Mutating a nanobody against an Enterococcus cystatin domain-containing protein

The starting design is a 115-residue nanobody with no reliably modelled position on its target, a cystatin domain-containing protein from Enterococcus. Every structure and binding outcome here is computed rather than measured.

Target sequence: MTEIDGGITIPESPTITDEHKKLVEEARKTLDDSSEAIPFALLGTQVVAGTNYWILCKVNMFGPTQSEKLVTYKINKNLQDEVTLLEATTFEF

Starting binder: QLQLVESGGGLVQAGGSMRLSCAASRNVNIILWGWHRQAPGKQRELVAKILDDYDFYADSVKGRFTISRDNTKNTVYLQMNSLKVEDTAVYYCAAQGFIFAEPYWGQGTQVTVSS

Folding the sequences together gives this model.
Amino acid sequence: MTEIDGGITIPESPTITDEHKKLVEEARKTLDDSSEAIPFALLGTQVVAGTNYWILCKVNMFGPTQSEKLVTYKINKNLQDEVTLLEATTFEF
Amino acid sequence: QLQLVESGGGLVQAGGSMRLSCAASRNVNIILWGWHRQAPGKQRELVAKILDDYDFYADSVKGRFTISRDNTKNTVYLQMNSLKVEDTAVYYCAAQGFIFAEPYWGQGTQVTVSS
Repeated sequence: MTEIDGGITIPESPTITDEHKKLVEEARKTLDDSSEAIPFALLGTQVVAGTNYWILCKVNMFGPTQSEKLVTYKINKNLQDEVTLLEATTFEF
Repeated sequence: QLQLVESGGGLVQAGGSMRLSCAASRNVNIILWGWHRQAPGKQRELVAKILDDYDFYADSVKGRFTISRDNTKNTVYLQMNSLKVEDTAVYYCAAQGFIFAEPYWGQGTQVTVSS
């Protein structure tokens, strides 16, 4: 494990677990679009009042012009197990 | 501040090859490397991106260009083969970590392909 400024931990393996998949699914409930996100890399975690997660996903936009983009979701799971999407950052192809 | 330094550009004849390199001045947990280019009078366009085991190429360069990285050197490379006059441009290295929303950009290196 590597730690960087702000108490962010970089995992030795980016492996996505079922818990991470649930976090992304729950966090994306606030999005009102017809897209599908497939998480494939855990980028970092941070202990706060709960835990912050940075999870990299392939996002497929369904429509007349199909497209795929990479998005990092910053997700908070608080001490009451409530999940909030804090930020979505697009890595354009 | 983080600095990206491109090298390897210059003059090459059509059909030739050239390798670009870009080194980051420090390790800032870069997860996405990219090469972009801007030809005179045109907008900057993506050439290639690499993230872990995933790479992507613009259609115009597929099969001719290869992006690669060496994490131990904080460096990304672009191998350009079968160069065409249309590949003439300033090539920019880009790097993005997951903490900051905006990518870092290099100052660019000129690639000129003559017939």

Residues are numbered sequentially along each chain, without an antibody numbering scheme. Each variant is made from, and compared with, the current lead, meaning the best design so far.

1. Would the L51I+F56S variant outcompete the starting design for the target? Prediction: Plausibly not; they look evenly matched. These CDR2 mutations reshape one hydrophobic side chain and replace an aromatic ring with a small polar group. Neither design settles into a dependable pose, and the starting design stays.

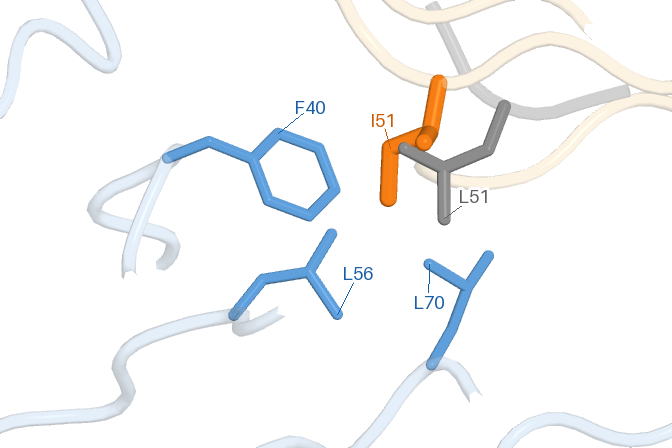
L51I is shown with target Phe40, Leu56 and Leu70, with the old side chain gray, the new one orange and target residues blue. Here and below, any dashes link polar atoms that lie close in one sampled model; a bond that most other predictions lack is treated as absent in the text.

2. Does K49Y+Q96L bind more tightly or more loosely than the current lead? Prediction: Neither; it binds about as well. Removing a charge in CDR2 and an amide in CDR3 leaves the pose uncertain, so there are no contacts to interpret. Neither mutation is kept.

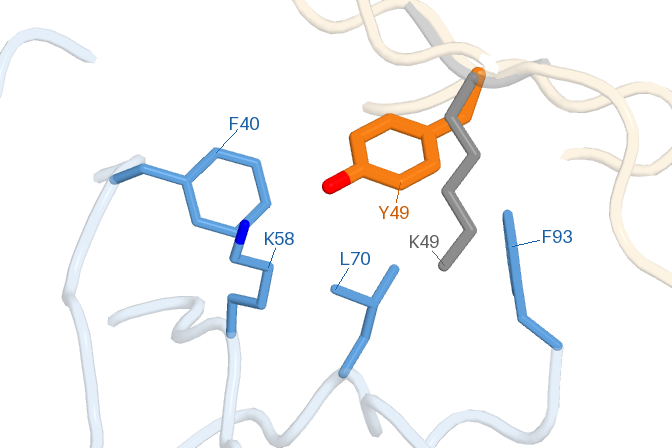
K49Y is shown with target Phe40, Lys58, Leu70 and Phe93, with the old binder laid onto the new pose.

3. Would you expect D52V to help the binder engage the target? Prediction: Yes, it should help. A defined pose emerges, with Val52 in CDR2 resting against target Ala41. Valine probably suits this nonpolar spot better than aspartate, whose charge is costly to bury. D52V is carried forward.

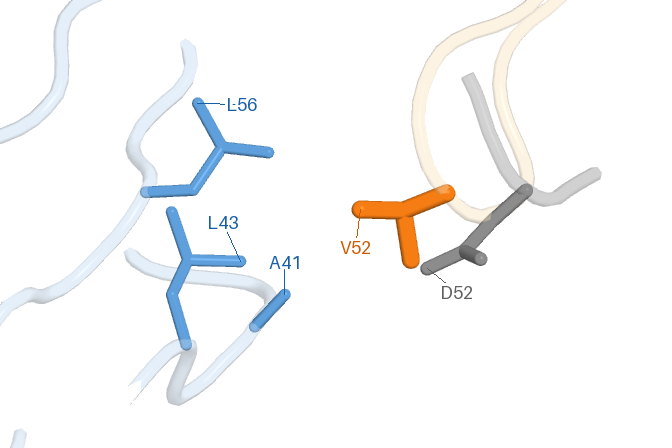
D52V is shown with target Ala41, Leu43 and Leu56.

4. Does A101K reduce the binder's hold on the target? Prediction: No, the hold becomes firmer. In CDR3, Ala101 only grazes target Thr89, whereas the longer lysine reaches target Glu87 and forms a salt bridge, a likely source of the gain. Binder Gln96 also trades contact with target Phe93 for a hydrogen bond to the backbone of target Glu92. A101K is kept.

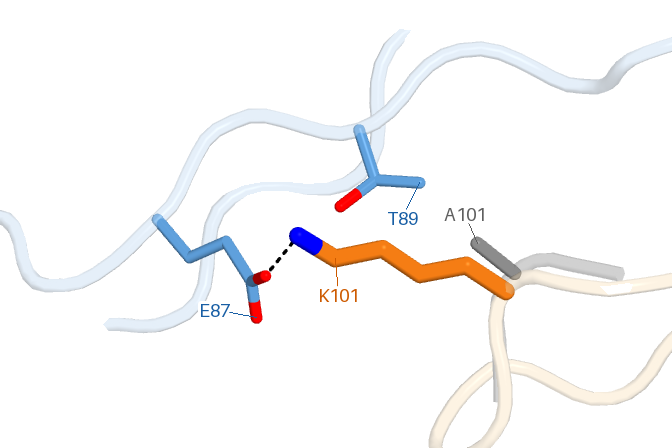
A101K is shown with target Glu87 and Thr89.

5. Does F98L strengthen or weaken the complex? Prediction: It weakens it. Phe98 in CDR3 spans target Ile8, Ile10, Leu43, Gly44 and Trp54, while leucine retains only Leu43 and Trp54. Other contacts also go, including binder Arg26's salt bridge to target Asp5, so the cost in this design may extend beyond the missing ring. The lead stands.

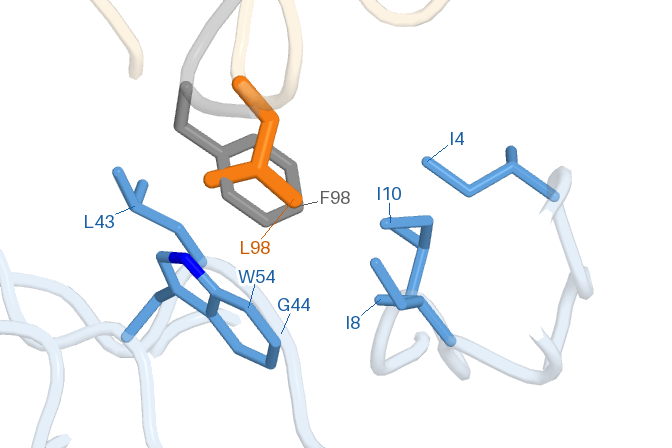
F98L is shown with target Ile8, Ile10, Leu43, Gly44 and Trp54.

6. Would the Q96I variant outcompete the current lead? Prediction: No, plausibly it would lose. Gln96 in CDR3 lies against target Phe91 and hydrogen-bonds to the backbone of target Glu92. Isoleucine touches target Phe91 and Phe93, but its side chain cannot make that bond, a loss that probably outweighs the added packing. Gln96 stays.

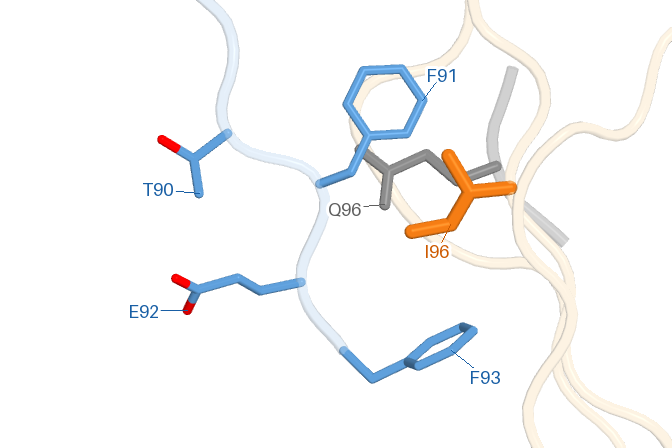
Q96I is shown with target Phe91, Glu92 and Phe93.

7. Does the L32V variant bind more tightly or more loosely than the current lead? Prediction: More loosely. Both side chains at this CDR1 position meet target Phe91 and Phe93. However, binder Val52 and Tyr54 lose target Leu56 and Leu70, respectively, suggesting that the shorter valine shifts how the binder sits. Leu32 stays.

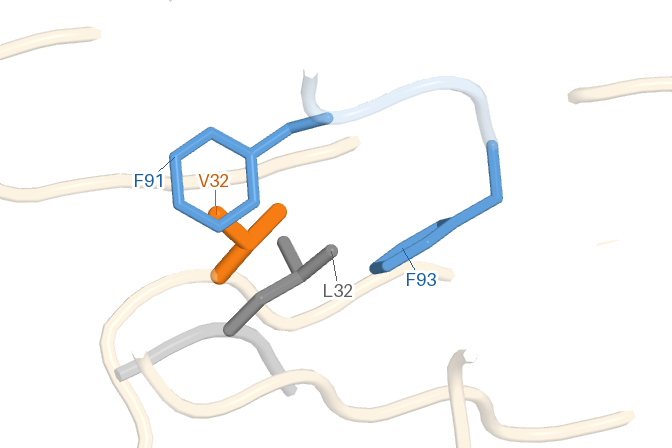
L32V is shown with target Phe91 and Phe93.

8. Would you expect G34P to help the binder engage? Prediction: No, it should hinder engagement. Proline in CDR1 presses on target Phe93, which glycine only brushes, but binder Gln96 loses its hydrogen bond and some CDR2 packing disappears. Proline's rigid ring may distort the binder's backbone. The mutation is dropped.

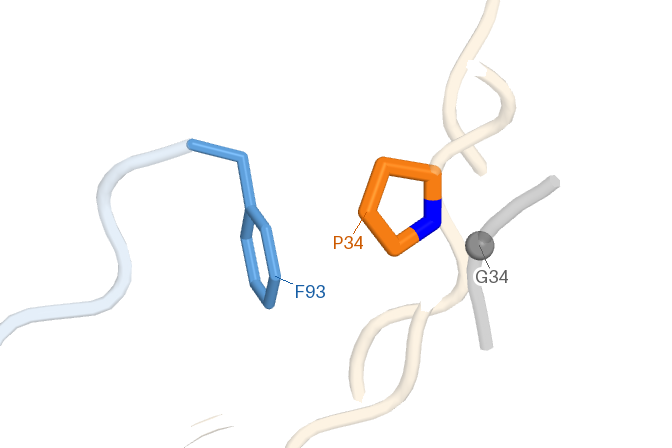
G34P is shown with target Phe93.

9. Does W33V reduce the binder's hold? Prediction: No, the hold becomes firmer. Either CDR1 residue hardly reaches target Phe93, so the benefit is probably indirect. Binder Val52 gains contact with target Pro14, and binder Tyr54 hydrogen-bonds to target Glu68, although contacts with target Asp5, Ile10 and Leu43 are lost elsewhere. W33V joins the lead.

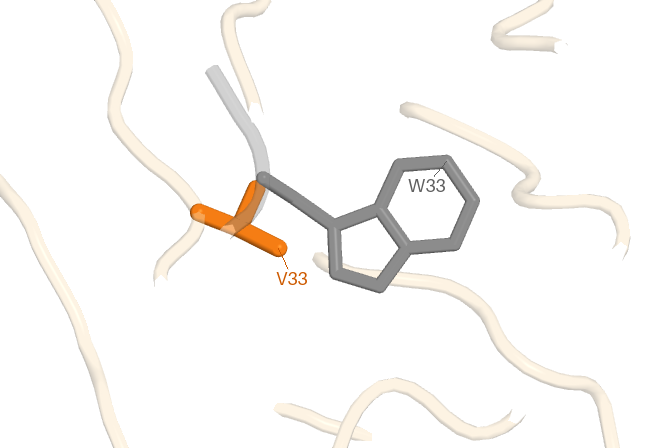
W33V is shown with no target residue near enough to draw.

10. Does I99L strengthen or weaken the complex? Prediction: It weakens it greatly. Both isomers at this CDR3 position contact target Ile8 and Trp54, so local contacts do not explain the drop. Elsewhere, CDR1 gains packing while CDR2 loses contacts with target Glu68, Phe91 and Phe93, hinting at a shifted pose. The lead is unchanged.

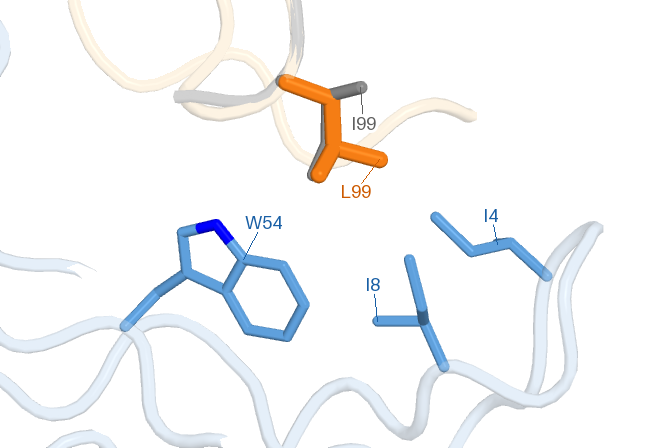
I99L is shown with target Ile4, Ile8 and Trp54.

11. Would Q96I, now alongside Val33 in the binder, outcompete the current lead? Prediction: No, plausibly it would lose by a wide margin. Glutamine contacts target Phe91 and bonds to the backbone of target Glu92; with isoleucine, the binder has no dependable pose. This fits an anchoring role for Gln96, which stays.

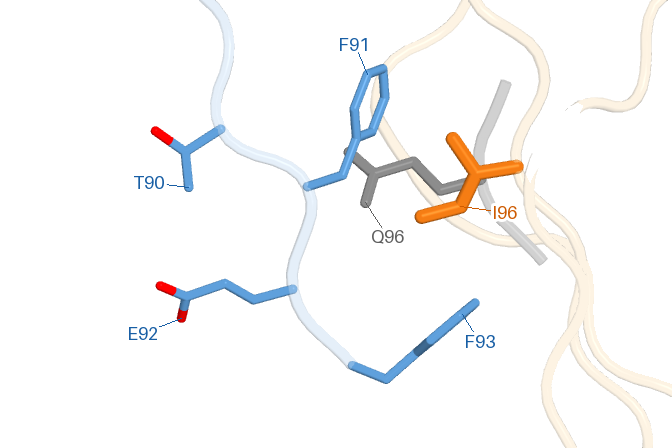
Q96I is shown with target Thr90, Phe91, Glu92 and Phe93.

12. Does the I99S variant bind more tightly or more loosely than the current lead? Prediction: Much more loosely. Binder Ile99 nestles against target Ile8 and Trp54, whereas serine makes no lasting contact, and CDR2 loses contacts too. Serine is probably too small and polar for this hydrophobic patch, and it is not kept.

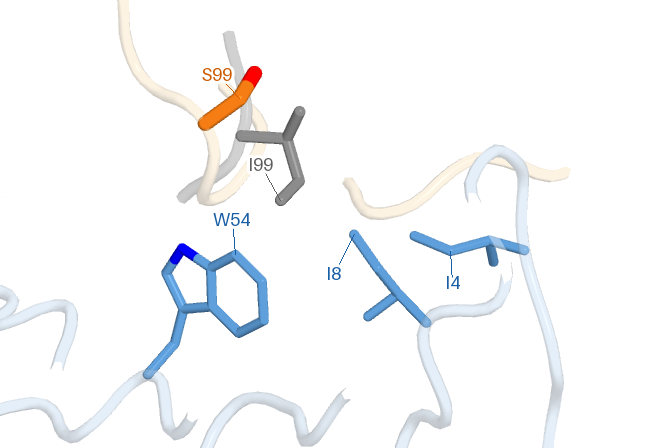
I99S is shown with target Ile4, Ile8 and Trp54.

13. Would you expect L51A+D53T to help the binder engage? Prediction: Yes, it should help. In CDR2, Leu51 leans on target Leu56 and Phe91, while alanine only skims target Phe40, Leu56 and Leu70. Binder residue 53 grazes target Phe40 either way. Binder Ile31 gains target Leu43 and Phe91, so reduced bulk or charge may let CDR1 settle closer. Both mutations are kept, and their effects cannot be separated.

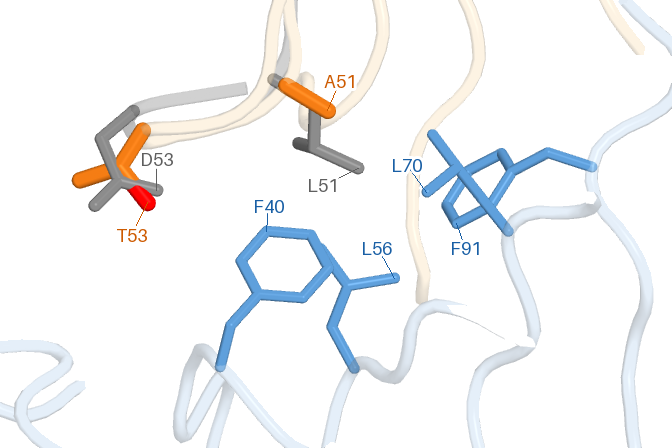
L51A+D53T is shown with target Phe40, Leu56, Leu70 and Phe91.

14. Does Q96I reduce the hold of this updated binder? Prediction: Yes, the hold is greatly reduced. Isoleucine keeps target Phe91 and adds Phe93, but forfeits the bond to the backbone of target Glu92. Binder Lys49 also loses its hydrogen bond to the backbone of target Phe93. Extra hydrophobic contact again seems a poor substitute, and Gln96 stays.

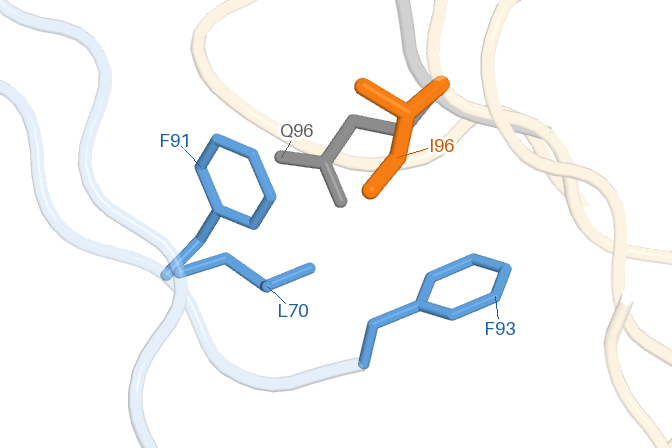
Q96I is shown with target Leu70, Phe91 and Phe93, with the old binder laid onto the new pose.

15. Does A95L+F98I+P103V strengthen or weaken the complex? Prediction: It weakens it. In CDR3, residue 95 still scarcely meets target Phe93. Binder Ile98 keeps target Leu43 and Trp54 and adds Thr72, but gives up Ile8, Ile10 and Gly44. Binder Val103 adds target Phe93 to proline's contact with Glu92. No single mutation can be blamed, and none is kept.

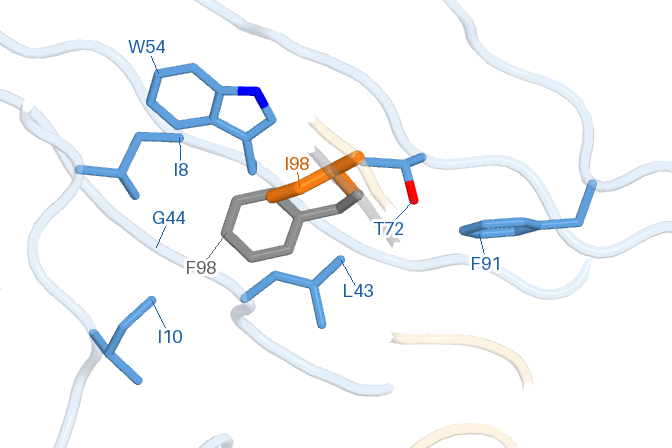
F98I is shown with target Ile8, Ile10, Leu43, Trp54 and Thr72.

16. Would F98L+I99L+P103T outcompete the current lead? Prediction: Yes, plausibly it would. In CDR3, Leu98 keeps only target Leu43 and Trp54, while Leu99 adds target Ile8 to Ile4, isoleucine's partner in the current lead. Where proline simply rests on target Glu92, binder Thr103 hydrogen-bonds to it and touches target Phe93. Each leucine mutation loses alone in an earlier lead, so the gain may reflect the new hydroxyl, cooperation between the leucines or the changed background. All three are carried forward.

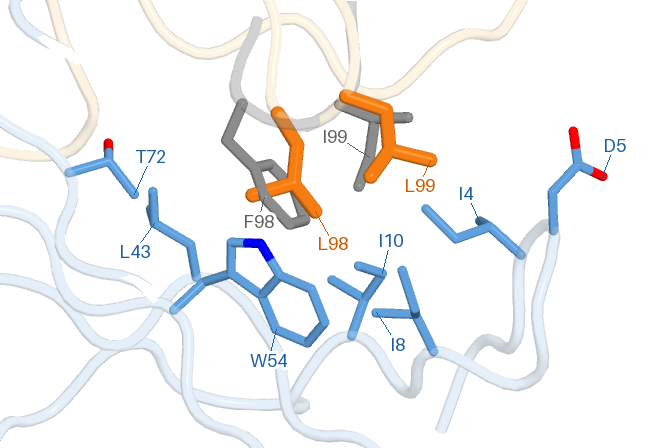
F98L+I99L is shown with target Ile4, Ile8, Leu43 and Trp54.

17. Does the L98M variant bind more tightly or more loosely than the current lead? Prediction: Neither; it binds about as well. Methionine in CDR3 retains target Leu43 and Trp54 and extends to Ile8 and Ile10. The cost of ordering its flexible side chain may offset the wider contact. Leu98 stays.

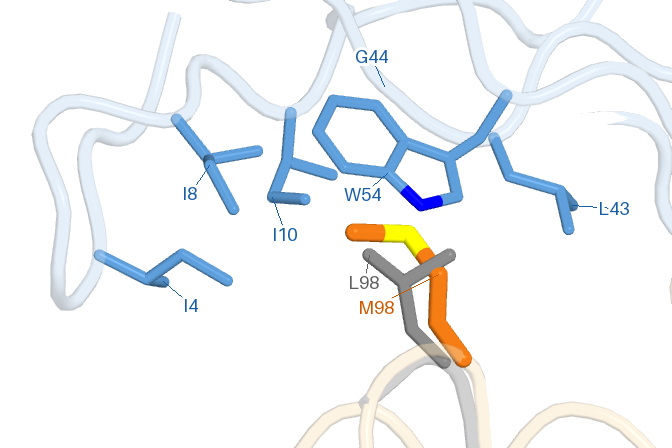
L98M is shown with target Ile8, Ile10, Leu43 and Trp54.

18. Would you expect N29L to help the binder engage? Prediction: No, it should hinder engagement. Leucine in CDR1 sits against target Ile4 and Ile10, which asparagine only brushes. However, binder Tyr54 loses its bond to target Glu68, and binder Lys49 and Gln96 lose some packing. The local gain may pull the interface out of alignment, and the mutation is dropped.

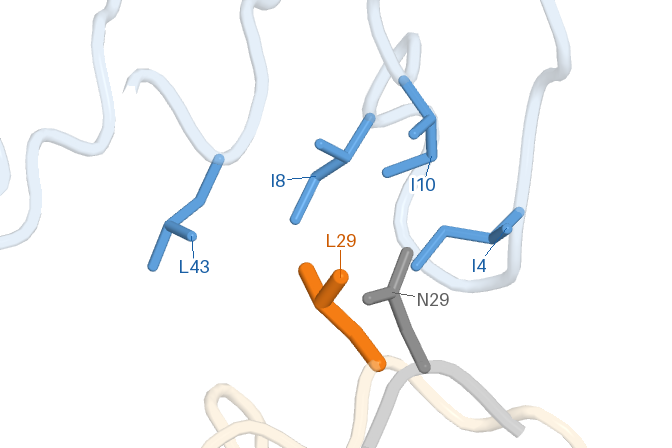
N29L is shown with target Ile4, Ile8, Ile10 and Leu43.

The best design overall is variant 16, carrying W33V+L51A+D52V+D53T+F98L+I99L+A101K+P103T. It is predicted to bind far better than the starting design, and its interface is modelled with confidence.

Final binder: QLQLVESGGGLVQAGGSMRLSCAASRNVNIILVGWHRQAPGKQRELVAKIAVTYDFYADSVKGRFTISRDNTKNTVYLQMNSLKVEDTAVYYCAAQGLLFKETYWGQGTQVTVSS

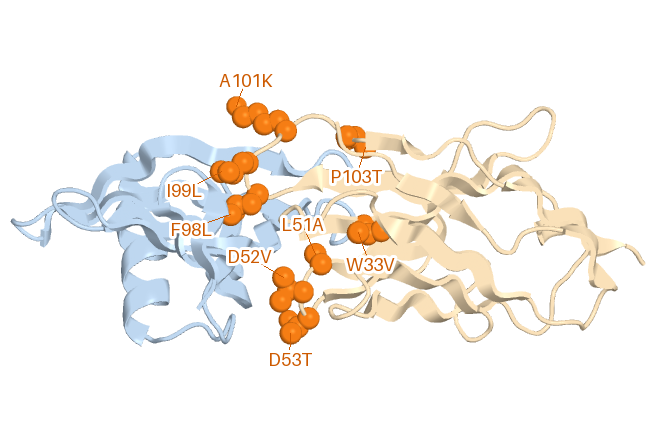
The final complex is shown with the target pale blue, the binder pale orange and side chains that differ from the start as orange spheres.

The predictions favor a binder that covers the target's hydrophobic strands and encloses its Phe91 and Phe93. Binder Ile31, Leu32, His36 and Ala94 supply packing around those rings, with leucine preferred over valine at 32. A small hydrophobic residue at binder position 52 suits target Pro14 and Ala41. Sizeable hydrophobic residues at binder positions 98 and 99 cover target Ile4, Ile8, Leu43 and Trp54, though the leucines there are favored only as tested together with Thr103. Smaller residues at binder positions 33 and 51, the latter paired with Thr53, appear to help indirectly.

The favored polar side chains have specific partners. Binder Gln96 and Lys49 bond to the target backbone at Glu92 and Phe93, respectively. Binder Lys101 pairs its positive charge with target Glu87, while the hydroxyl-bearing binder Tyr54 and Thr103 hydrogen-bond to target Glu68 and Glu92.

In the binder, the predictions argue against isoleucine at 96, serine at 99, proline at 34, aspartate at 52 and leucine at 29. More broadly, they disfavor extra local packing that comes at the expense of hydrogen bonds across the interface.